Minibinder design against a Parcubacteria peptidase A2 domain

The binder covered a surface of the target, a peptidase A2 domain-containing protein from the Parcubacteria group, made up of both chain ends, neighbouring strands and a short helical stretch. Every structure here came from a model, and effects on binding were predicted from those modelled interfaces, not measured.

Target sequence: MKRTKWKEYDYKIQAGPGMSWVHRPLIGIEVWTIGGGEKVPILAMIDSGTDGTVFHADIADTLGIDGSRCRPGTLGGIGSLEGFYTNVKIVIPDFNITYEAPVFFGKNLPMDGLLGQATFFPLFKIRFEKAINKFYVTVAV

Starting binder, 65 residues: SIFYFKSDNPKVRKLFRSLRKELEKQGIEDMSDEELAQPLINFRTKVARILGEEKANEILKEVLQ

Here is the predicted structure of the unmutated complex.
Amino acid sequence: MKRTKWKEYDYKIQAGPGMSWVHRPLIGIEVWTIGGGEKVPILAMIDSGTDGTVFHADIADTLGIDGSRCRPGTLGGIGSLEGFYTNVKIVIPDFNITYEAPVFFGKNLPMDGLLGQATFFPLFKIRFEKAINKFYVTVAV
Amino acid sequence: SIFYFKSDNPKVRKLFRSLRKELEKQGIEDMSDEELAQPLINFRTKVARILGEEKANEILKEVLQ
């Protein structure tokens, strides 16, 4: 059985700190509650420097998730990020793949989402070629 | 390997038997890599609910060997 070829993506430009522009390796995903219902499409950054999956807390509001009923937490680093943990379904339409992940919903995250080491990276192979503003993704399984 | 995987955990063994049944029913040779990926990911998700993310990743790696 043939493996899927690498899908090619352009790095996407976003507004960065201090009115700068940055190129980020963003992939389209859909975020769903575990039980279904509403979905929220976002662009999420593939981020080898993040341990888990982190989304902006506004996404939880849109999904109807009551953060006050979730396990609270703080994500460390330069400046603390307050938020809460719960599981969601993540759909990656380009690969026709759905998976469940524990997510930290951060109240002041400066972007929509980060896909990190614990769940996303074990499921995919990623090549970053920033010198040409391209990255490549295929399934790891 | 999906044919030779063994686990000491009875819940994981039950989940693995379900995975094998699903793959055998659909016909492995007729599935694309993306089609094969989803049952493996579902298995990983179920293991993660029992044993956590790190152990689930280890078990998935063993299944894929």
């Amino acid at each position: 059985m043939k493996r899927t070829k690498w899908k090619e993506y352009d790095y996407k430009i976003q507004a960065g700190p201090g009115m700068s522009w940055v190129h980020r390796p963003l992939i389209g995903i859909e975020v769903w509650t575990i039980g279904g219902g509403e979905k929220v499409p976002i662009l999420a950054m593939i981020d080898s420097g993040t341990d888990g999956t982190v989304f902006h807390a506004d996404i939880a509001d849109t999904l109807g998730i009551d953060g006050s009923r979730c396990r609270p937490g703080t994500l460390g680093g330069i400046g603390s990020l307050e938020g809460f943990y719960t599981n969601v379904k993540i759909v990656i339409p380009d690969f026709n793949i759905t998976y469940e992940a524990p997510v930290f919903f951060g109240k002041n995250l400066p972007m929509d989402g980060l896909l990190g080491q614990a769940t996303f990276f074990p499921l995919f192979k990623i090549r970053f070629e920033k010198a040409i503003n391209k990255f490549y993704v295929t399934v790891a399984v | 390997s999906i044919f030779y995987f063994k686990s000491d955990n009875p819940k994981v063994r039950k989940l693995f038997r379900s995975l094998r049944k699903e793959l055998e029913k659909q016909g492995i040779e007729d599935m694309s890599d993306e089609e094969l990926a989803q049952p493996l990911i579902n298995f990983r998700t179920k293991v993660a609910r029992i044993l956590g993310e790190e152990k689930a990743n280890e078990i998935l790696k063993e299944v894929l060997q």

The starting binder, which had no reliable modelled placement on the target, was the first working design. Each candidate carried swaps in the binder and was compared with the working design of the time.

1. Asp33Glu/Gln38Leu lowered predicted affinity. These second-helix swaps lengthened an acidic side chain and replaced an amide with a hydrocarbon. Neither version docked convincingly, so contacts could not explain the drop.

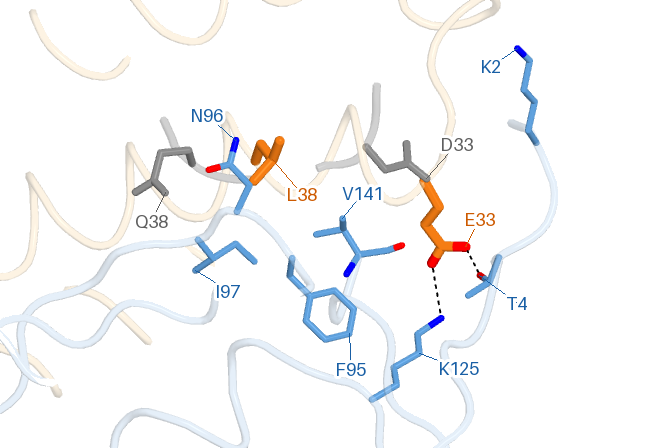
Asp33Glu/Gln38Leu near target Lys2, Thr4, Ile97 and Val141, with old side chains gray, new ones orange and target residues blue. Throughout, dashed lines are the polar contacts of just the one model drawn; the text counts only contacts that most of the models share.

2. With Asp33Leu/Arg44Lys/Thr45Phe, predicted binding was weaker. The second helix gained two hydrophobic side chains and traded one basic group for another, but the binder's position remained uncertain.

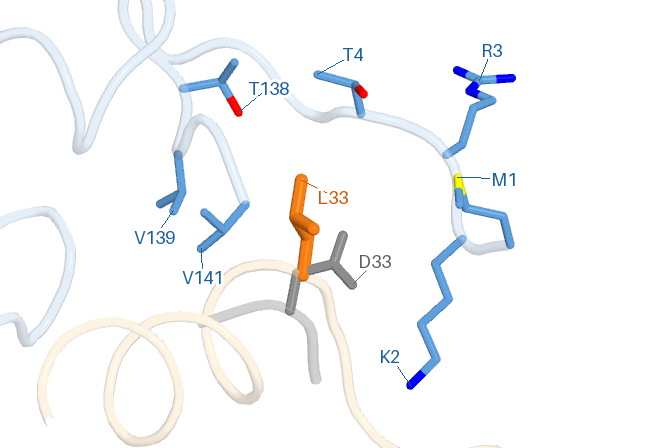
Asp33Leu, with target Met1 to Thr4, Val139 and Val141.

3. Gln38Asn/Glu53Ala also gave lower predicted affinity. It shortened an amide in the second helix and removed an acid from the third, again without a dependable placement to interpret. The starting binder was retained.

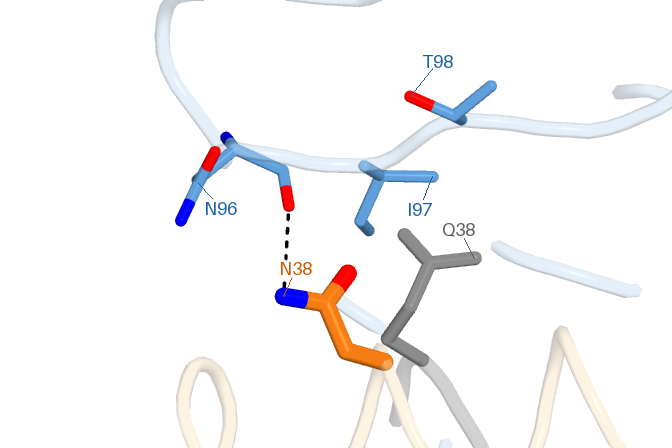
Gln38Asn beside target Asn96, Ile97 and Thr98.

4. Ser32Thr/Leu64Arg made predicted binding much stronger and became the working design. The binder now had a defined placement. Arg64, at the end of its third helix, hydrogen-bonded to the backbone of target Pro122 and Ala140 and lay against Ala140 and Val141. Arginine can reach backbone carbonyls and donate hydrogen bonds, which leucine's side chain cannot. Thr32, in a loop, made no consistent contact, so Arg64 was the likelier cause, though it was not tested alone.

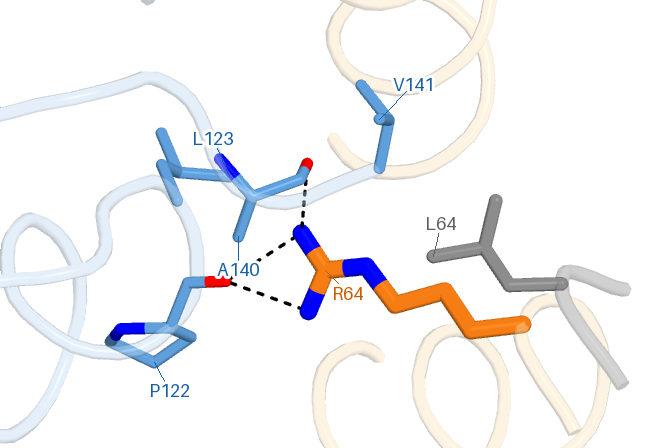
Leu64Arg with target Pro122, Leu123, Ala140 and Val141.

5. For Leu36Phe/Arg64Asp, predicted affinity was far lower. Asp64 still touched target Val141 but lost both backbone hydrogen bonds, as expected of a short side chain that accepts rather than donates them. In the second helix, Leu36 had rested on Val141, whereas Phe36 met target Lys2. Binder Ile41 and Leu60 moved onto Val141 and Asp33 left it, suggesting a shifted fit.

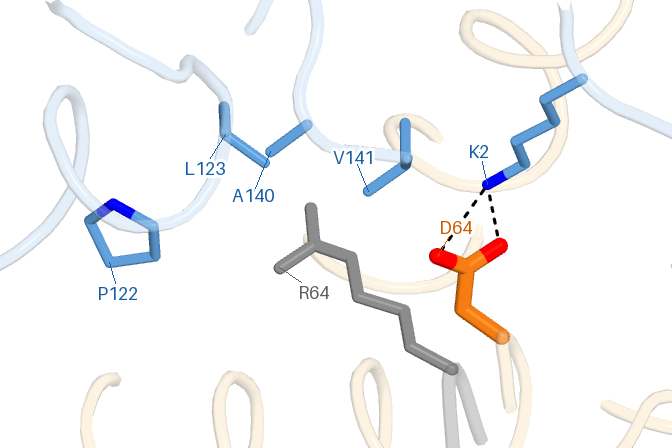
Arg64Asp with target Lys2, Pro122, Leu123, Ala140 and Val141.

6. Predicted binding was much weaker with Asp33Tyr/Gln38Asp/Arg49Tyr, and the binder could no longer be placed reliably. Asp33 had touched target Val141, Gln38 had hydrogen-bonded to the target's Thr98 backbone, and Arg49 had formed a salt bridge with target Glu100. Tyrosine cannot supply that charge, but any of these second-helix swaps could have contributed.

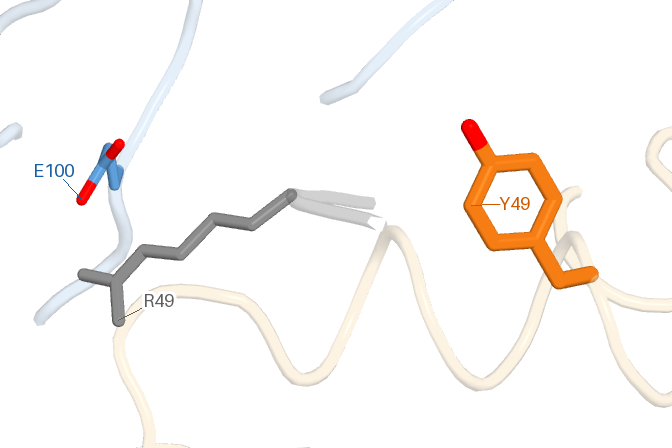
Arg49Tyr near target Glu100, with the variant laid onto the earlier design's pose.

7. Asp33Ser/Gln38Ala cut predicted affinity sharply and left the docking uncertain. Both side chains became smaller. Serine offered less surface to target Val141, and alanine had no amide for the target's Thr98 backbone, which may have loosened the second helix's hold.

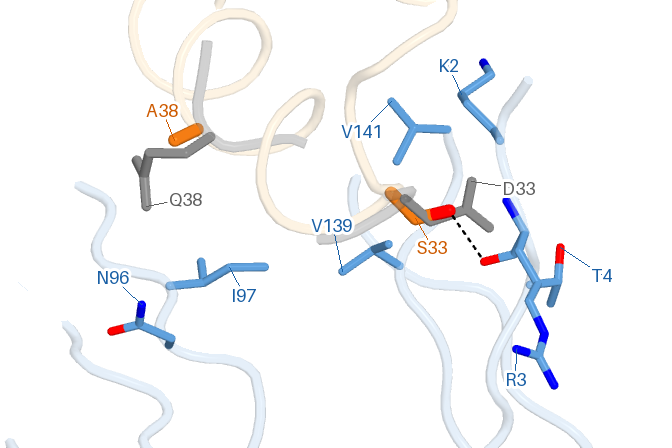
Asp33Ser/Gln38Ala with target Lys2 to Thr4, Asn96, Ile97, Val139 and Val141.

8. Leu40Phe/Arg49Leu gave much weaker predicted binding. Leu40 had sat against target Val141, but the bulkier Phe40 found no lasting partner. Uncharged Leu49 only grazed target Asn87 and Glu100, with the salt bridge gone. Binder Leu36 also left Val141, and Thr45 left Glu100. A new salt bridge from binder Glu34 to target Lys7 apparently did not compensate.

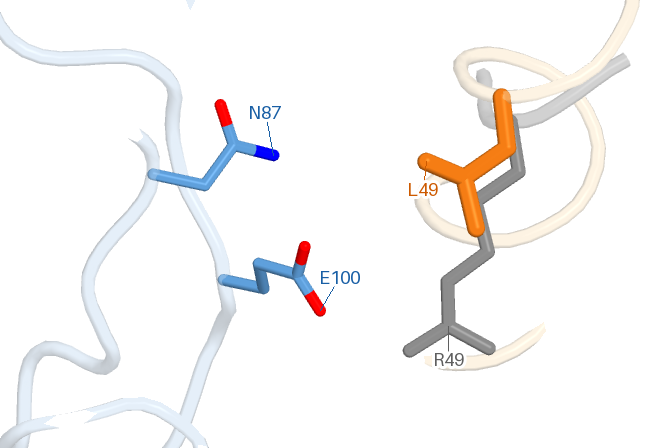
Arg49Leu beside target Asn87 and Glu100.

9. Predicted affinity fell steeply for Leu36Ile/Arg49Thr/Leu60Lys, which had no trustworthy placement. Threonine could not keep the salt bridge to target Glu100, and isoleucine changed the shape presented to target Val141. Lys60, in the third helix, put a charge where leucine had brushed the target's nonpolar Pro122 and Leu123. These effects could not be separated.

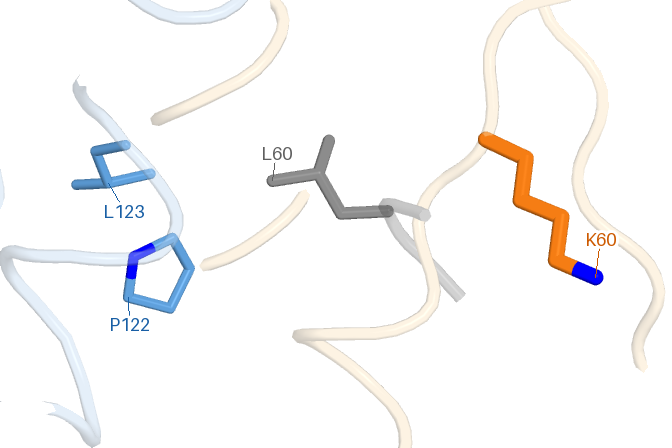
Leu60Lys near target Pro122 and Leu123, with the variant laid onto the earlier design's pose.

10. Asp33Glu/Leu36Tyr raised predicted affinity, and both swaps were carried forward. Both positions kept their contact with target Val141 and now engaged the target's N-terminus too. Glu33 lay against Met1 and Arg3, paired backbone to backbone with Lys2, and hydrogen-bonded to the Thr4 backbone, while the Tyr36 ring also covered Met1. Binder Met31 gained a backbone bond to target Lys2, and Glu34 one to target Thr4. The added reach probably helped the binder span both ends of the target chain. Asp33Glu had also appeared in candidate 1, but with a different partner swap and without Arg64.

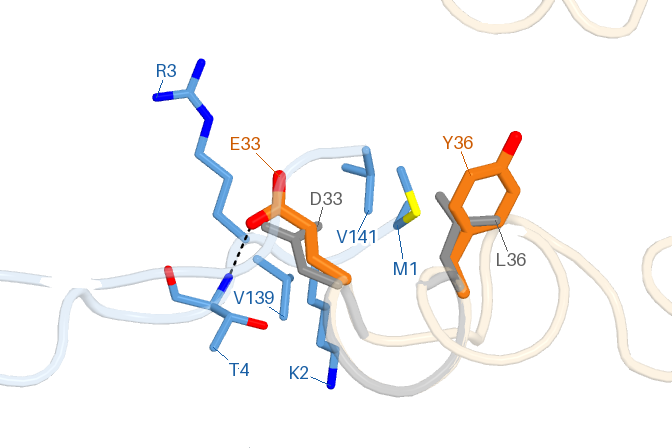
Asp33Glu/Leu36Tyr with target Met1 to Thr4, Val139 and Val141.

11. With Glu29Asp/Glu53Ala, predicted binding was weaker. Loop position 29 only skimmed target Met1 with either acid. Glu53 had lain against target Pro102 and hydrogen-bonded to Thr119, whereas Ala53 merely brushed target Ala118. The lost reach and hydrogen bond seemed the likelier explanation.

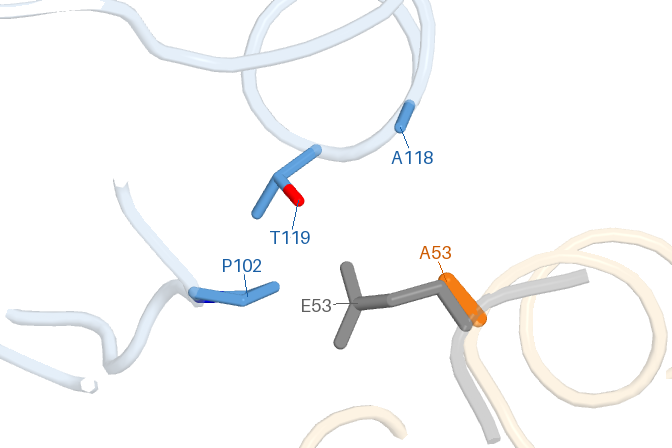
Glu53Ala with target Pro102, Ala118 and Thr119.

12. Glu34Asp/Ile41Leu/Arg64Leu left predicted affinity far lower, with no reliable docking. Glu34 had contacted target Thr4 and Val139 and formed a salt bridge with Lys7. Ile41 had sat on the target's hydrophobic patch of Ile97, Tyr99 and Leu123. Even conservative swaps alter reach and shape at such sites, and restoring Leu64 also removed the group that bonded to the target's Pro122 and Ala140 backbone.

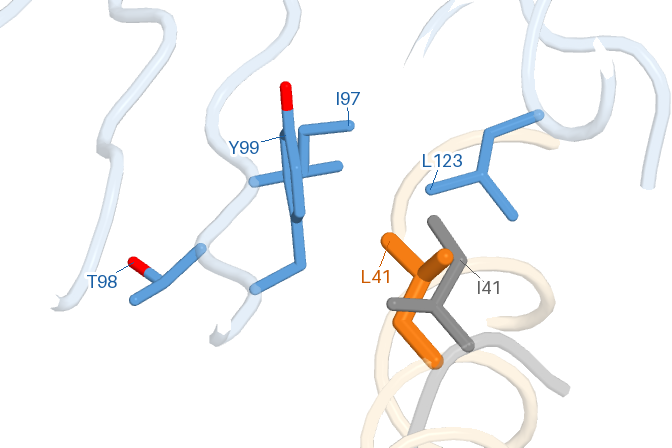
Ile41Leu with target Ile97, Thr98, Tyr99 and Leu123.

13. Predicted binding weakened greatly with Glu53Gln/Arg64Pro, and the placement became uncertain. Glutamine could in principle still hydrogen-bond to target Thr119, although it lacks glutamate's charge. Proline could not replace arginine's bonds to the target backbone and may have distorted the end of the third helix.

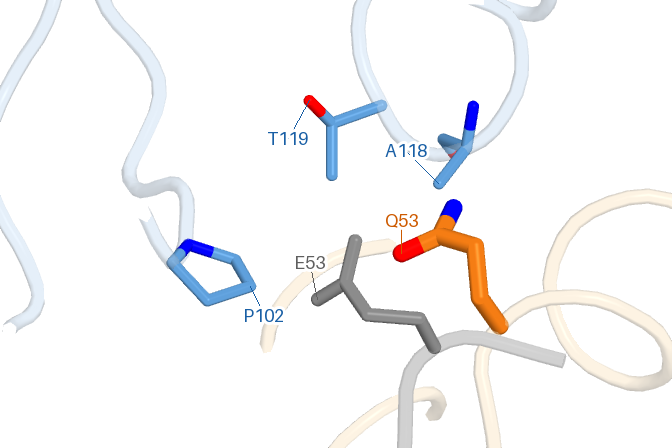
Glu53Gln with target Pro102, Ala118 and Thr119.

14. Glu29Met/Asn57Leu produced a large drop in predicted affinity, and the binder had no dependable position. Glu29 had made only slight contact with target Met1. Asn57, in the third helix, had hydrogen-bonded to the target's Ala118 backbone while resting on Pro122. Leucine is similar in size but lacks the amide, so losing that bond was a plausible cause.

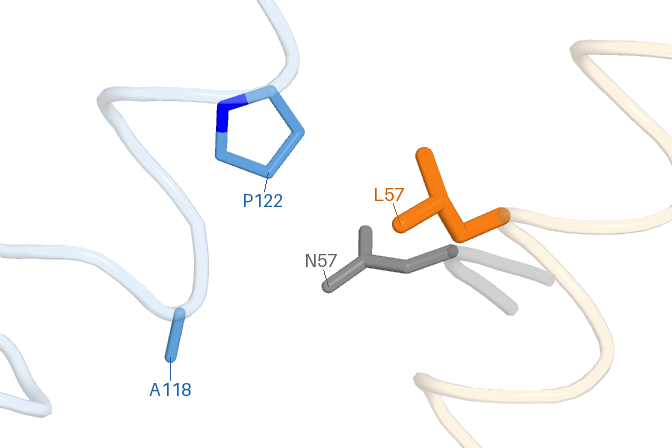
Asn57Leu beside target Ala118 and Pro122.

15. Phe3Asp/Arg17Lys/Ile50Ala gave higher predicted affinity and became the working design. The positions lay in the binder's opening loop, first helix and second helix, respectively. None touched the target consistently before or after, so contacts did not explain the gain.

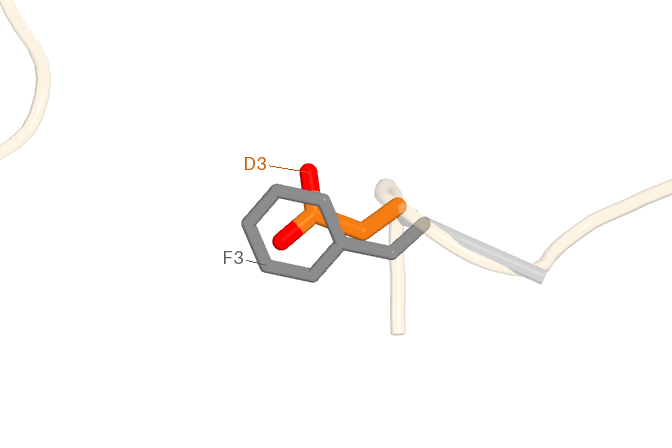
Phe3Asp, with no target residue close enough to be drawn.

16. Predicted binding was stronger with Pro39His/Glu54Gln, and both swaps were kept. Neither position had a stable target contact in either version, but binder Gln38 gained packing against target Ile97. Removing a proline from the second helix may have let its neighbour settle closer, although a contribution from Gln54 in the third helix could not be excluded.

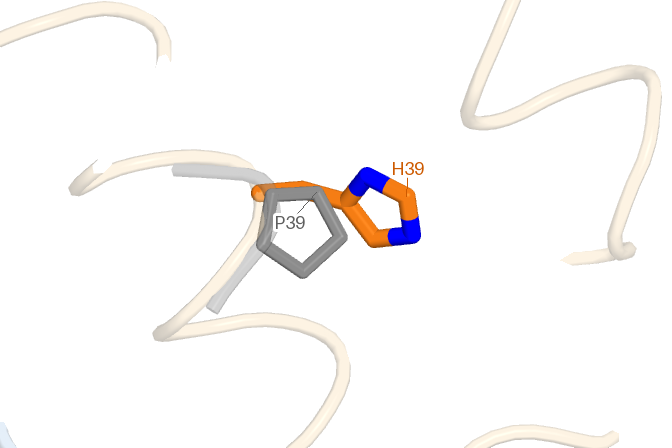
Pro39His, with no target residue near enough to be shown.

17. Leu40Tyr/Glu53Leu made predicted binding much weaker. Like phenylalanine before it, Tyr40 lost leucine's contact with target Val141. Leu53 lay against target Pro102, Ala118 and Thr119 but could not hydrogen-bond to Thr119. Binder Arg44 gained contacts with Thr119, while Gln38 left target Ile97, and Glu34 left target Val139 and traded its backbone bond to Thr4 for another hydrogen bond. The extra packing at position 53 apparently did not offset the losses.

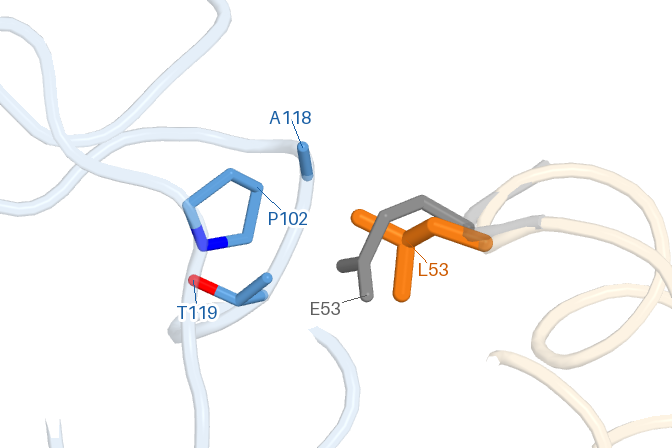
Glu53Leu with target Pro102, Ala118 and Thr119.

Candidate 16 was the best design overall, with a confidently modelled interface and far higher predicted affinity than the start. It carried Phe3Asp/Arg17Lys/Ser32Thr/Asp33Glu/Leu36Tyr/Pro39His/Ile50Ala/Glu54Gln/Leu64Arg.

Final binder: SIDYFKSDNPKVRKLFKSLRKELEKQGIEDMTEEEYAQHLINFRTKVARALGEQKANEILKEVRQ

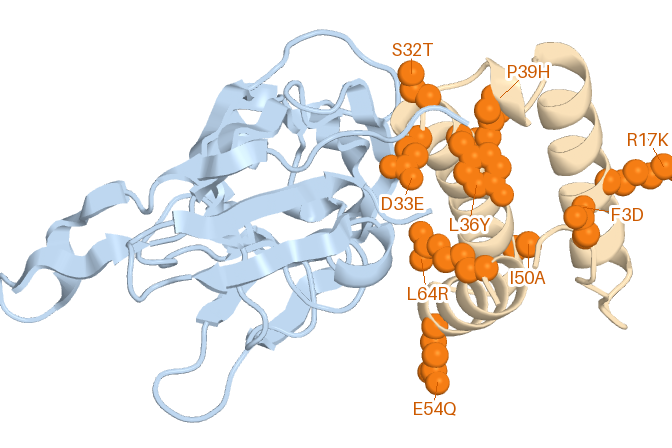
The final complex, with the target pale blue, the binder pale orange and side chains that differ from the start shown as orange spheres.

The predictions favored a binder that engaged both ends of the target chain. At the C-terminal end, that meant a long hydrogen-bond donor, binder Arg64, reaching the backbone of target Pro122 and Ala140, and an aliphatic Leu40 against target Val141. At the N-terminal end, they favored Glu33 and Tyr36 together, bridging target Met1 and Val141, with binder residues 29 to 34 making backbone hydrogen bonds to the target's first residues.

In the middle of the interface, the favored design kept hydrophobic Ile41 on target Ile97, Tyr99 and Leu123, and basic Arg49 opposite target Glu100. Polar side chains of suitable length did the rest, with binder Gln38 bonding to the target's Thr98 backbone, Glu53 to Thr119, and Arg44 and Asn57 to the Ala118 backbone.

The predictions disfavored candidates that replaced Arg64, removed the charge at 49, put an aromatic ring at 40, or replaced Gln38, Glu53 or Asn57. Every swap came with others, so these preferences for individual positions remain inferences.